The target is a histidine kinase from Bradyrhizobium.

Target sequence: MLDAPTTALLRVVLDNVCKNLSRYDTGARTHVASTILEAASTGEIRPDRLTQIGRDALSKAPPVRR

Starting antibody Fv, numbered sequentially along each chain (H: marks heavy-chain residues, L: light-chain residues, and target residues have no prefix): VH: QVQLVQSGAEVKKPGASVKVSCKGSGYTFTSYNIHWVRQAPGQRLEWIGEILTDNGDTYYNQKFKGRVTLTVDISASTAYMELSSLRSEDTAVYYCARLKEDSSGHYYFDVWGQGTLVTVSS VL: DVVMTQSPLSLPVTPGEPASISCRSSQSLLLQLLIEDENWYLQKPGQSPQLLIYGVSNRFSGVPDRFSGSGSGTDFTLKISRVEAEDVGVYYCMQEVLGIFTFGQGTKVEIK

Folding the sequences together gives this model.
């Protein structure tokens, strides 16, 4: 279980990485969230590193709609 | 002044379909998406789906996908919800509501229609 | 799959006294990160729902300042500092996760 400060950090990172996504780009948002959560679960707590992990995940996310 | 006005109550038999209308007035209809929410007697509110009024795209609660069809007639500023293969469990008041986004990016249903009672009985 | 649980489900109140309604969502940590908004609605007897609170703590236009919202994570609270007779009805919390809107069971507030 991640503690509350880490969960709050992940939420901030997620919102920042996904700020230009449409609310309907739910697959891309989910992919980024899953990726940064996995990184945090294995010990990554640095905000800039989590953000870069999230941005890399976003660039590889499959198309969300259609 | 902003209003959503729905069509009148319907009584249907099991297996039939119902189509409820929701006419918007007092605002630019294509600037806000229309959502549909139902409330069976004594039950909680249940989200059905949404339609993007500017292009007709739809997003459905998976529970209703395959039985519900949302459409819009932009020239009439009217959204429609059609629910098919009705059963007694579909007896409910059906609401339309518009989704607004505030300047801080929050989303909420600021205007609701008056509700349309659909009764399904044999 | 989001489950919204309100407490209490029935809340008899004396006018002038405070009231508090809790809303808790049960969901995976992944879905918790994906919560997009939290609202409170009041459905007065015989009426359509009306918005009270959006974004956890923002009062909608025209909503009296005796209503306040708070919370974080999966736990949210609506408070009425001094209940008035016109406050009777059923209160619903709502969350948006991945474009899906889920309502709580409702809390019926009535004058005792």
């Amino acid at each position: 279980m991640l503690d509350a400060p880490t969960t709050a950090l992940l939420r901030v990172v997620l919102d920042n990485v996904c700020k230009n996504l449409s609310r309907y780009d739910t697959g891309a948002r989910t992919h980024v969230a899953s990726t940064i959560l996995e990184a945090a679960s294995t010990g990554e707590i640095r905000p800039d590193r989590l953000t870069q992990i999230g941005r890399d995940a976003l660039s590889k996310a499959p198309p969300v709609r259609r | 002044q902003v209003q959503l006005v729905q069509s009148g109550a319907e009584v249907k038999k099991p297996g039939a379909s119902v189509k409820v209308s929701c006419k918007g007035s007092g605002y630019t209809f294509t600037s806000y998406n229309i959502h549909w929410v139902r409330q069976a007697p004594g039950q909680r509110l249940e989200w059905i789906g949404e339609i993007l009024t500017d292009n007709g795209d739809t997003y459905y609660n998976q529970k209703f996908k395959g039985r519900v069809t949302l459409t819009v007639d932009i020239s009439a500023s009217t959204a429609y919800m059609e629910l098919s293969s009705l059963r007694s469990e579909d007896t409910a008041v059906y609401y339309c509501a518009r989704l607004k986004e505030d300047s801080s990016g929050h989303y909420y249903f600021d205007v609701w229609g008056q509700g349309t009672l659909v009764t399904v009985s044999s | 799959d989001v489950v919204m649980t309100q407490s209490p489900l029935s809340l008899p109140v004396t006018p002038g006294e405070p009231a508090s309604i809790s809303c808790r969502s049960s969901q995976s940590l992944l879905l918790q990160l994906l919560i997009e908004d939290e609202n409170w609605y009041l459905q007065k007897p015989g009426q359509s729902p009306q918005l009270l609170i959006y974004g956890v703590s923002n009062r909608f236009s025209g909503v009296p300042d005796r209503f306040s919202g708070s919370g974080s994570g999966t736990d949210f609270t609506l408070k009425i500092s001094r209940v008035e007779a016109e406050d009777v009805g059923v209160y619903y919390c709502m969350q948006e996760v991945l474009g899906i809107f889920t309502f709580g069971q409702g809390t019926k507030v009535e004058i005792k």

Every structure and binding outcome here was computed, and none was measured.

## Round 1: H:D57E

H:D57E lengthened an acidic side chain in CDR-H2 that had no consistent contact with the target. The predicted consequence for complex formation was essentially nil. Glutamate found no lasting partner either, which probably explains the indifference, and the starting sequence remained the working design.

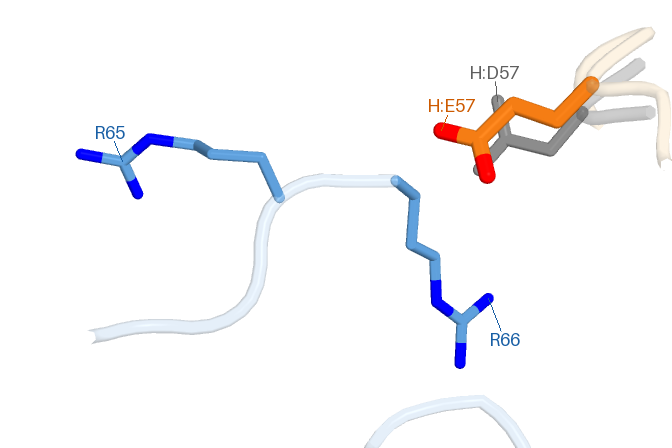
H:D57E with target R65 and R66, showing the old side chain in gray, the new one in orange and target residues in blue. These views use one predicted model apiece and draw its polar contacts as dashes; some don't hold up in repeat predictions, and the text doesn't count them.

## Round 2: L:L33V + L:L34I

Both edits fell in CDR-L1. L:L33 lay against target L10, R11 and L37, with a backbone hydrogen bond to R11, while L:L34 rested on R29, T30 and A33. With this pair, predicted binding got worse, and neither edit was kept.

Valine held only L10, and isoleucine merely grazed L14, R29 and A33. L:Q32 picked up a backbone bond to R11, but L:L30 lost S34. Both new residues branch at the beta carbon, and may have reached these helical surfaces less easily than leucine, which carries its bulk farther out.

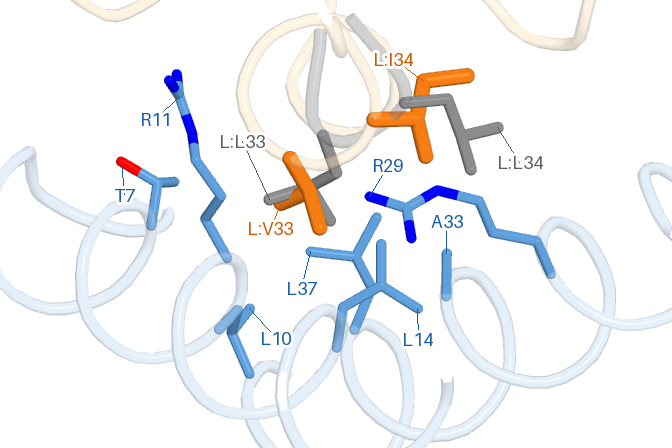
L:L33V + L:L34I with target residues including L10, R11, L14, R29, A33 and L37.

## Round 3: H:L52F + L:Q32E

H:L52, in CDR-H2, leaned on target Y24, and L:Q32, in CDR-L1, only brushed T7 and R11. Against the working design, the computed outcome was a large loss. The variant could not be placed reliably on the target, so there were no contacts to explain the result or separate the edits. Both were discarded.

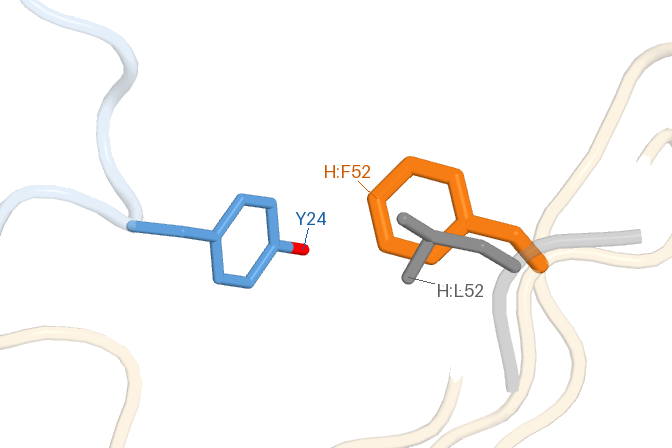
H:L52F with target Y24.

## Round 4: L:L34I

L:L34I came alone this time, replacing the leucine that covered target R29, T30 and A33. This variant was one to drop, being predicted to bind far worse.

Isoleucine made only glancing contact with R11 and A33. L:L30 again lost S34, though L:E36 settled against R29. Since the two isomers have the same size and similar hydrophobicity, shape was the likely problem. The contacts did not make clear why the penalty had been milder alongside L:L33V.

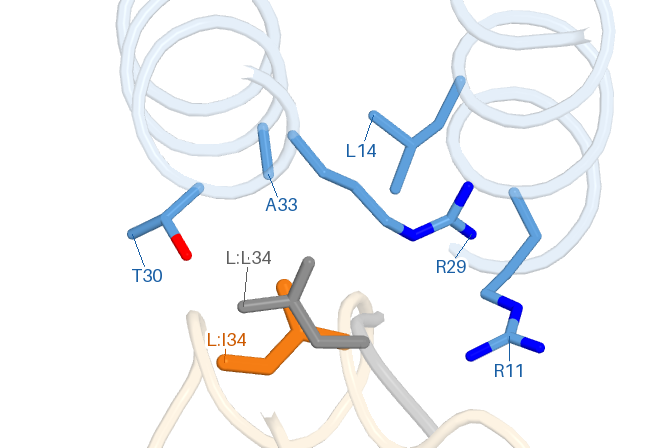
L:L34I with target R11, L14, R29, T30 and A33.

## Round 5: L:L29I + L:L33V

In CDR-L1, L:L29 touched target L2 and L37, and L:L33 touched L10, R11 and L37. Once these edits were introduced, the modelled interaction weakened, so the working design stood.

The pose shifted. L:I29 had no lasting contact, and L:V33 kept just its backbone bond to R11. L:L30 traded S34 for L37, L:L34 lost R29, and L:I35 lost its backbone bond to R11. The leucines may have helped seat the whole loop, though neither edit could be blamed individually.

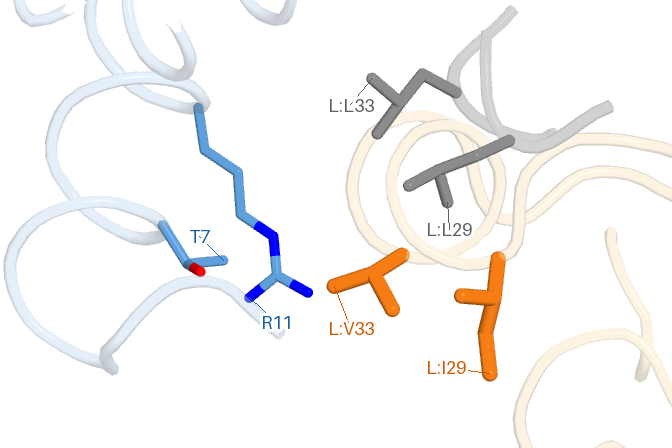
L:L29I + L:L33V with target T7 and R11, the old binder superimposed on the new pose.

## Round 6: L:L30F + L:F101Y

L:L30, in CDR-L1, sat on target A33 and S34, while L:F101, in CDR-L3, scarcely reached R23. Built from the working design, the variant was predicted to be the weaker binder and was set aside.

Yet phenylalanine spread across T30, A33, S34 and L37, and both the new tyrosine and H:Y107 formed hydrogen bonds to R23. These added contacts did not explain the loss, a reminder that a busier interface need not be a better one.

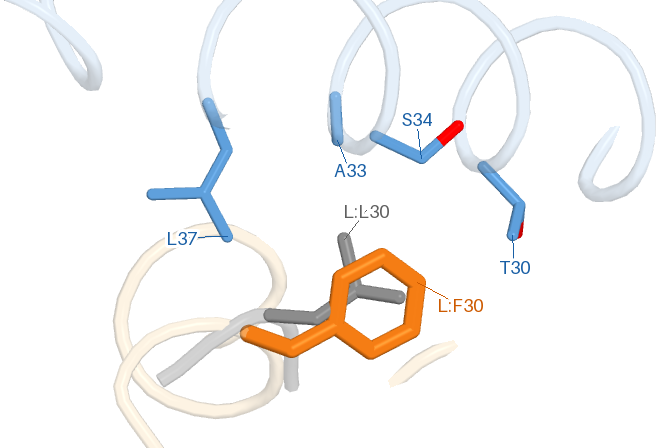
L:L30F with target T30, A33, S34 and L37.

## Round 7: H:L99E + L:I35V

H:L99, in CDR-H3, lay at the edge of target R23, and L:I35, in CDR-L1, hydrogen-bonded to R11 through its backbone. The predicted consequence for complex formation was a gain, and both edits entered the working design.

H:E99 made a salt bridge to R23, while H:E50 gave up its own. L:V35 preserved the backbone bond. Placing a carboxylate beside the arginine, where leucine had offered little, seemed the likelier cause, although the edits were not tested separately.

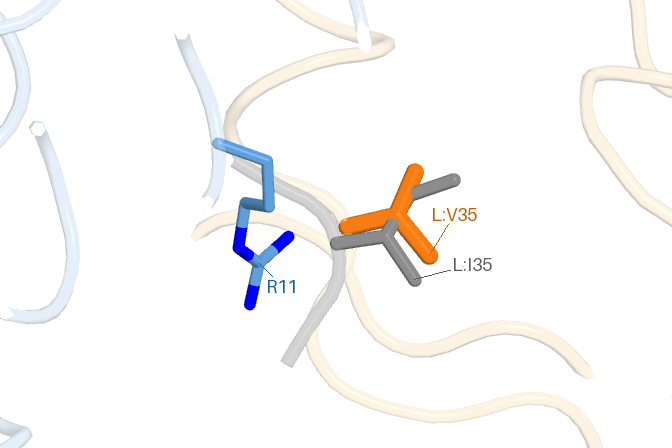
L:I35V with target R11.

## Round 8: L:L34I

L:L34I was tried in the updated working design, where the leucine still lay across target R29, T30 and A33. Predicted binding got much worse, and leucine stayed. As in round 4, isoleucine only skimmed R11 and A33, suggesting a local shape requirement that the intervening edits had not relaxed.

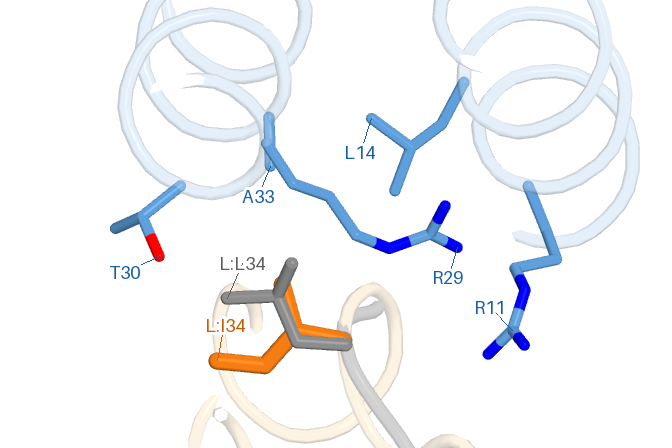
L:L34I beside target R11, L14, R29, T30 and A33.

## Round 9: L:E36Q

L:E36Q neutralized a CDR-L1 glutamate that formed a salt bridge with target R29. Relative to the working design, the computed outcome was a gain, and the edit was carried forward.

Glutamine made only faint contact with R23, and L:L33 stopped packing against R11, so the contacts offered no explanation. One possibility is that the salt bridge had not repaid the cost of stripping water from the carboxylate, a cost that is lower for a neutral amide.

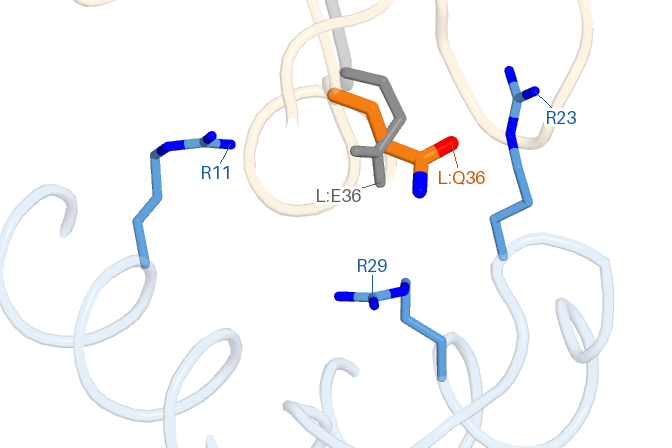
L:E36Q with target R11, R23 and R29.

## Round 10: H:Y107L + L:Q32Y

H:Y107, in CDR-H3, rested against target R23, and L:Q32 lightly touched R11. This pair was dropped, with far worse predicted binding.

Leucine still met R23, but the new tyrosine lay on T30 and S34 in a shifted pose. L:L33 gained L14 and L:L98 gained T30, whereas L:L29 lost L2 and L37, and L:L30 lost A33. The bulky ring may have displaced its neighbours from the helix, though the heavy-chain edit could also have contributed.

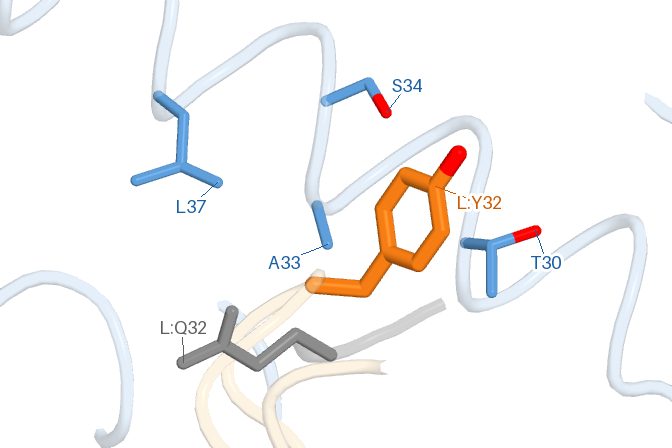
L:Q32Y with target T30, A33, S34 and L37, the old binder superimposed on the new pose.

## Round 11: H:E50R + L:L34I

H:E50, in CDR-H2, lay against target Y24 and hydrogen-bonded to it, while L:L34 covered R29, T30 and A33. Once both were replaced, the modelled interaction weakened sharply, and the variant was rejected.

Arginine still touched Y24, but lost the hydrogen bond and brought a positive charge close to R23. Isoleucine hardly met R11, L14 and A33, and L:L30 lost contact with S34 and L37. Charge repulsion was plausible, but L:L34I had been very costly alone, so the arginine's share was uncertain.

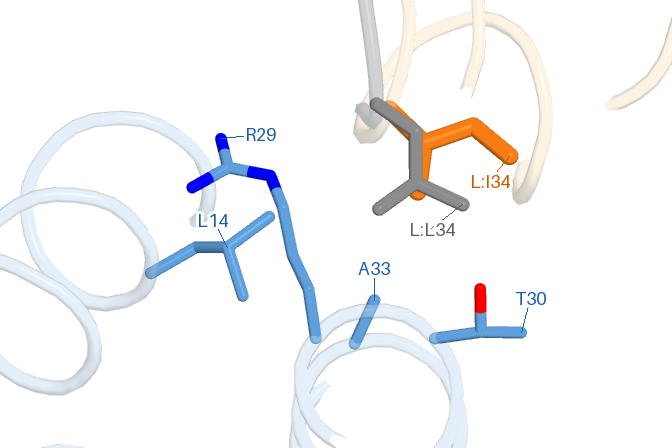
L:L34I with target L14, R29, T30 and A33.

## Round 12: L:E96Q + L:G99V

In CDR-L3, L:E96 formed a salt bridge with target R23, and L:G99 had no regular partner. The variant was predicted to be the stronger binder and became the working design.

Valine packed against Y24 and T26, while glutamine retained only a marginal contact with R23 and L:L30 lost L37. The valine probably filled space that glycine had left empty. The lost salt bridge may have been affordable because H:E99 already paired with R23.

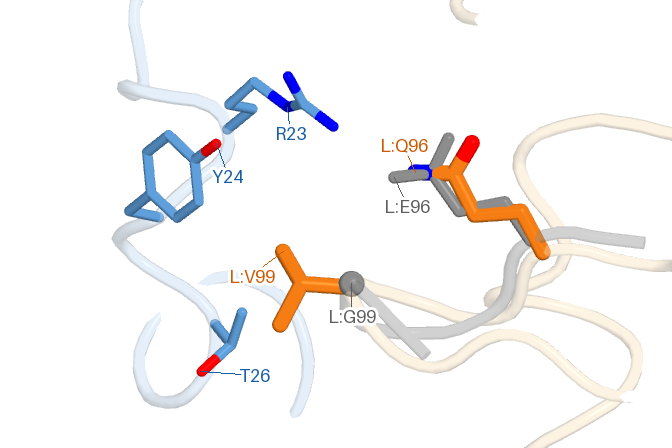
L:E96Q + L:G99V with target R23, Y24 and T26.

## Round 13: H:Y107Q + L:V35I

These edits replaced the tyrosine lying against target R23 and restored isoleucine where the backbone bonded to R11. They made no appreciable difference to predicted complex formation and were not adopted.

Glutamine both touched and hydrogen-bonded to R23, and the backbone bond to R11 survived. H:E50 regained its salt bridge to R23, while H:D57 lost one it had by then formed with R66. These exchanges may simply have balanced out.

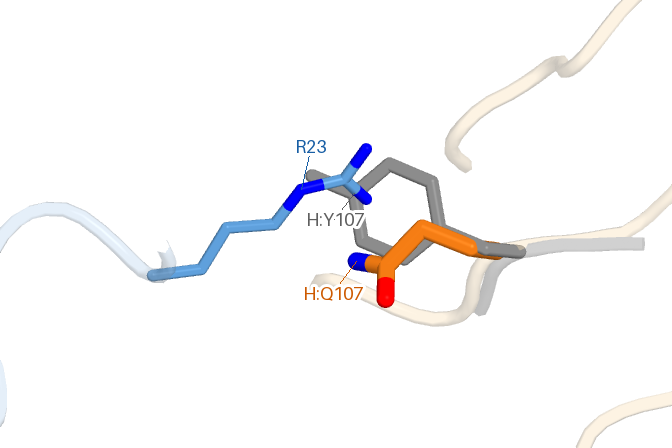
H:Y107Q with target R23.

## Round 14: L:V99A

L:V99A trimmed the valine that spanned target Y24 and T26. Here predicted binding got worse, and valine was retained. Alanine reached Y24 but no longer T26. Because this edit came alone, it gave direct support to the idea that valine's methyl groups were filling useful space.

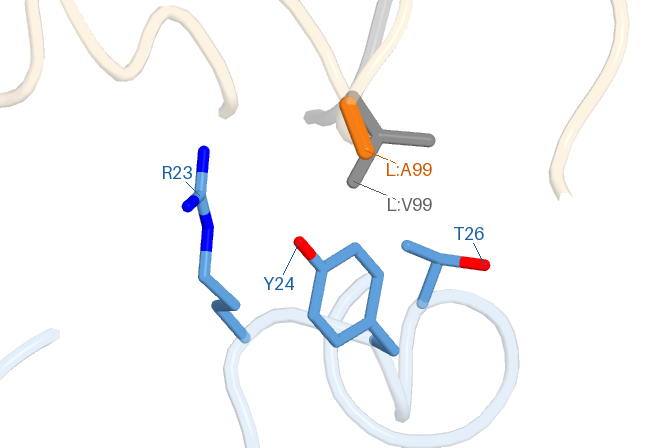
L:V99A with target R23, Y24 and T26.

## Round 15: H:K100N + L:V99G

H:K100, in CDR-H3, had no persistent target contact, whereas L:V99 touched Y24 and T26. Compared with the working design, the computed outcome was a loss, and neither edit was kept.

Neither new residue engaged the target, and L:Q32 lost the backbone bond it had been making to R11. Removal of the valine was the likelier cause, given round 14, although an indirect role for the lysine could not be excluded.

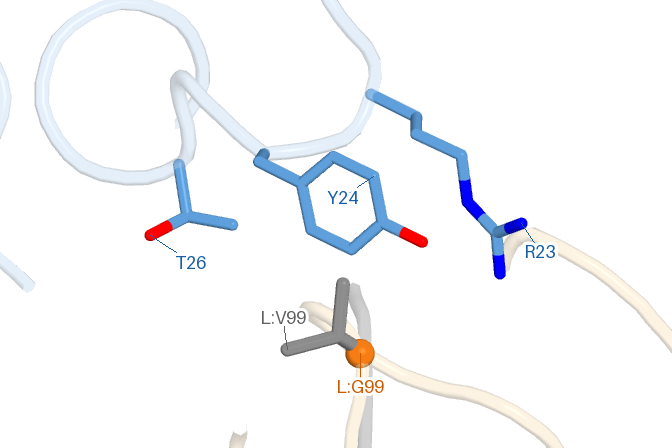
L:V99G with target R23, Y24 and T26.

## Round 16: L:L98S

L:L98S put a small polar residue in place of a CDR-L3 leucine lying on target T26 and R29. The variant was dropped, as it was expected to bind less well. Serine kept T26 but lost R29. An arginine offers a long aliphatic stem for packing, and serine was probably too short to use it.

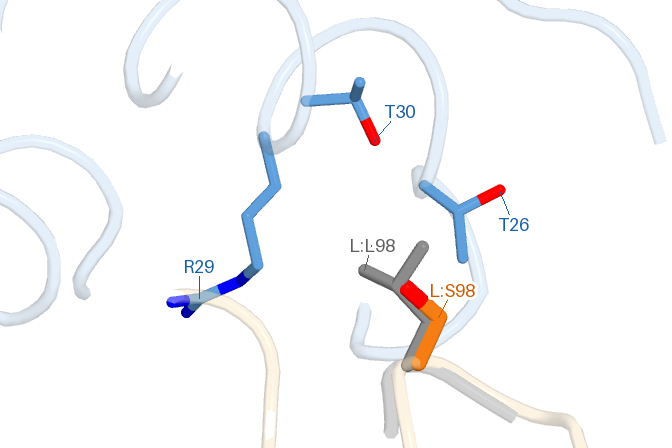
L:L98S with target T26, R29 and T30.

## Round 17: H:L52G + L:L30W

H:L52 flanked target Y24, and L:L30 lay over A33 and S34. With these edits in place, the predicted interaction weakened greatly, leaving the working design unchanged.

Glycine lost Y24, and tryptophan met T30 instead of A33 and S34, although H:E50 recovered its salt bridge to R23. A gap beside Y24, an oversized ring on the helix, or both could have been responsible.

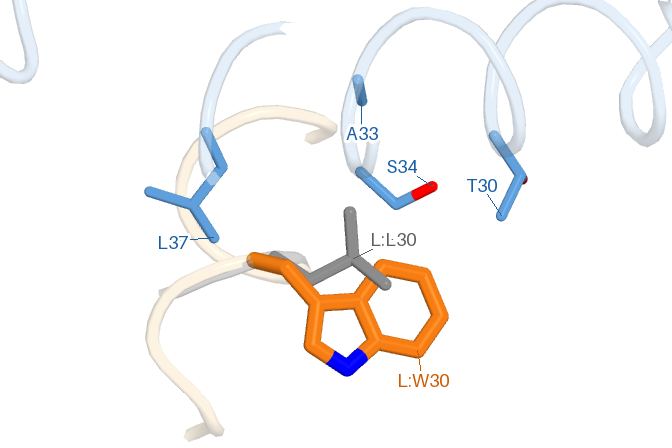
L:L30W with target T30, A33, S34 and L37.

## Round 18: L:L30I + L:L98T

Beta-branched residues replaced L:L30, which touched target A33 and S34, and L:L98, which touched T26 and R29. Beside the working design, this variant was predicted to be much the weaker binder, and it was discarded. No trustworthy pose emerged, so although the result echoed earlier leucine replacements, it could not be traced to particular contacts.

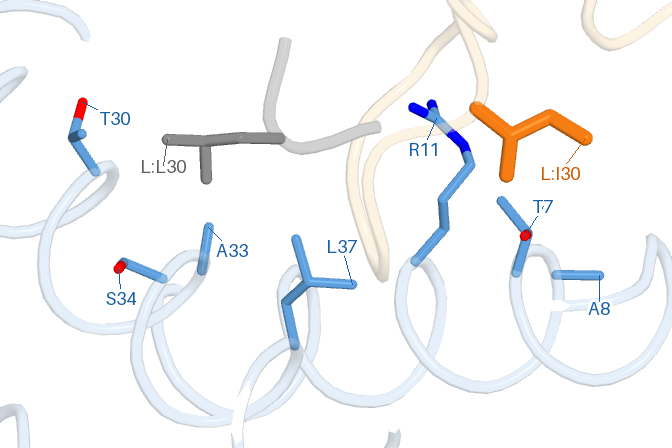
L:L30I with target residues including R11, T30, A33, S34 and L37, the variant superimposed on the earlier design's pose.

## The resulting design

The best design was the one from round 12, carrying H:L99E + L:I35V + L:E36Q + L:E96Q + L:G99V. It was predicted to bind far better than the start, with a confidently modelled interface.

Final sequence: VH: QVQLVQSGAEVKKPGASVKVSCKGSGYTFTSYNIHWVRQAPGQRLEWIGEILTDNGDTYYNQKFKGRVTLTVDISASTAYMELSSLRSEDTAVYYCAREKEDSSGHYYFDVWGQGTLVTVSS VL: DVVMTQSPLSLPVTPGEPASISCRSSQSLLLQLLVQDENWYLQKPGQSPQLLIYGVSNRFSGVPDRFSGSGSGTDFTLKISRVEAEDVGVYYCMQQVLVIFTFGQGTKVEIK

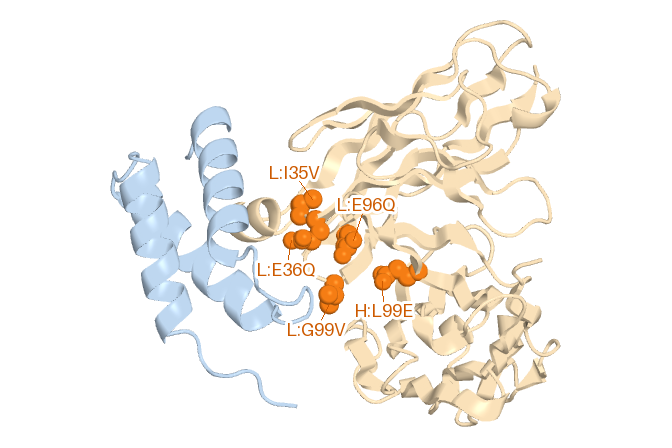
The whole final complex, with the target in pale blue, the binder in pale orange and side chains that differ from the start as orange spheres.

## What the predictions favored

Against the target's helices, the predictions favored leucines in CDR-L1: L:L29 on L2 and L37, L:L30 on A33 and S34, L:L33 on L10 and L37, and L:L34 on R29, T30 and A33. The evidence was firmest for L:L34, where even isoleucine was very costly, while the others were changed only in pairs. Target R11 was held by backbone bonds from L:Q32, L:L33 and L:V35, and either valine or isoleucine seemed acceptable at the last of these.

In CDR-L3, they favored hydrophobic side chains with enough reach: L:L98 for T26 and R29, and L:V99 for Y24 and T26. Target Y24 also received hydrogen bonds from H:N33 and H:E50, and packing from H:L52 and H:Y59.

Charge appeared useful only in certain places. The preferred design paired H:E99 with R23 and H:D57 with R66, but had neutral L:Q36 and L:Q96 where salt bridges had been. H:Y107 lay against R23, a role glutamine also seemed able to fill.

The predictions argued against beta-branched or aromatic replacements for the contacting CDR-L1 leucines, and against shrinking L:L98 or L:V99. More tentatively, since the evidence came from paired edits, they disfavored glycine or phenylalanine in place of H:L52, glutamate or tyrosine in place of L:Q32, and a positive charge beside target R23.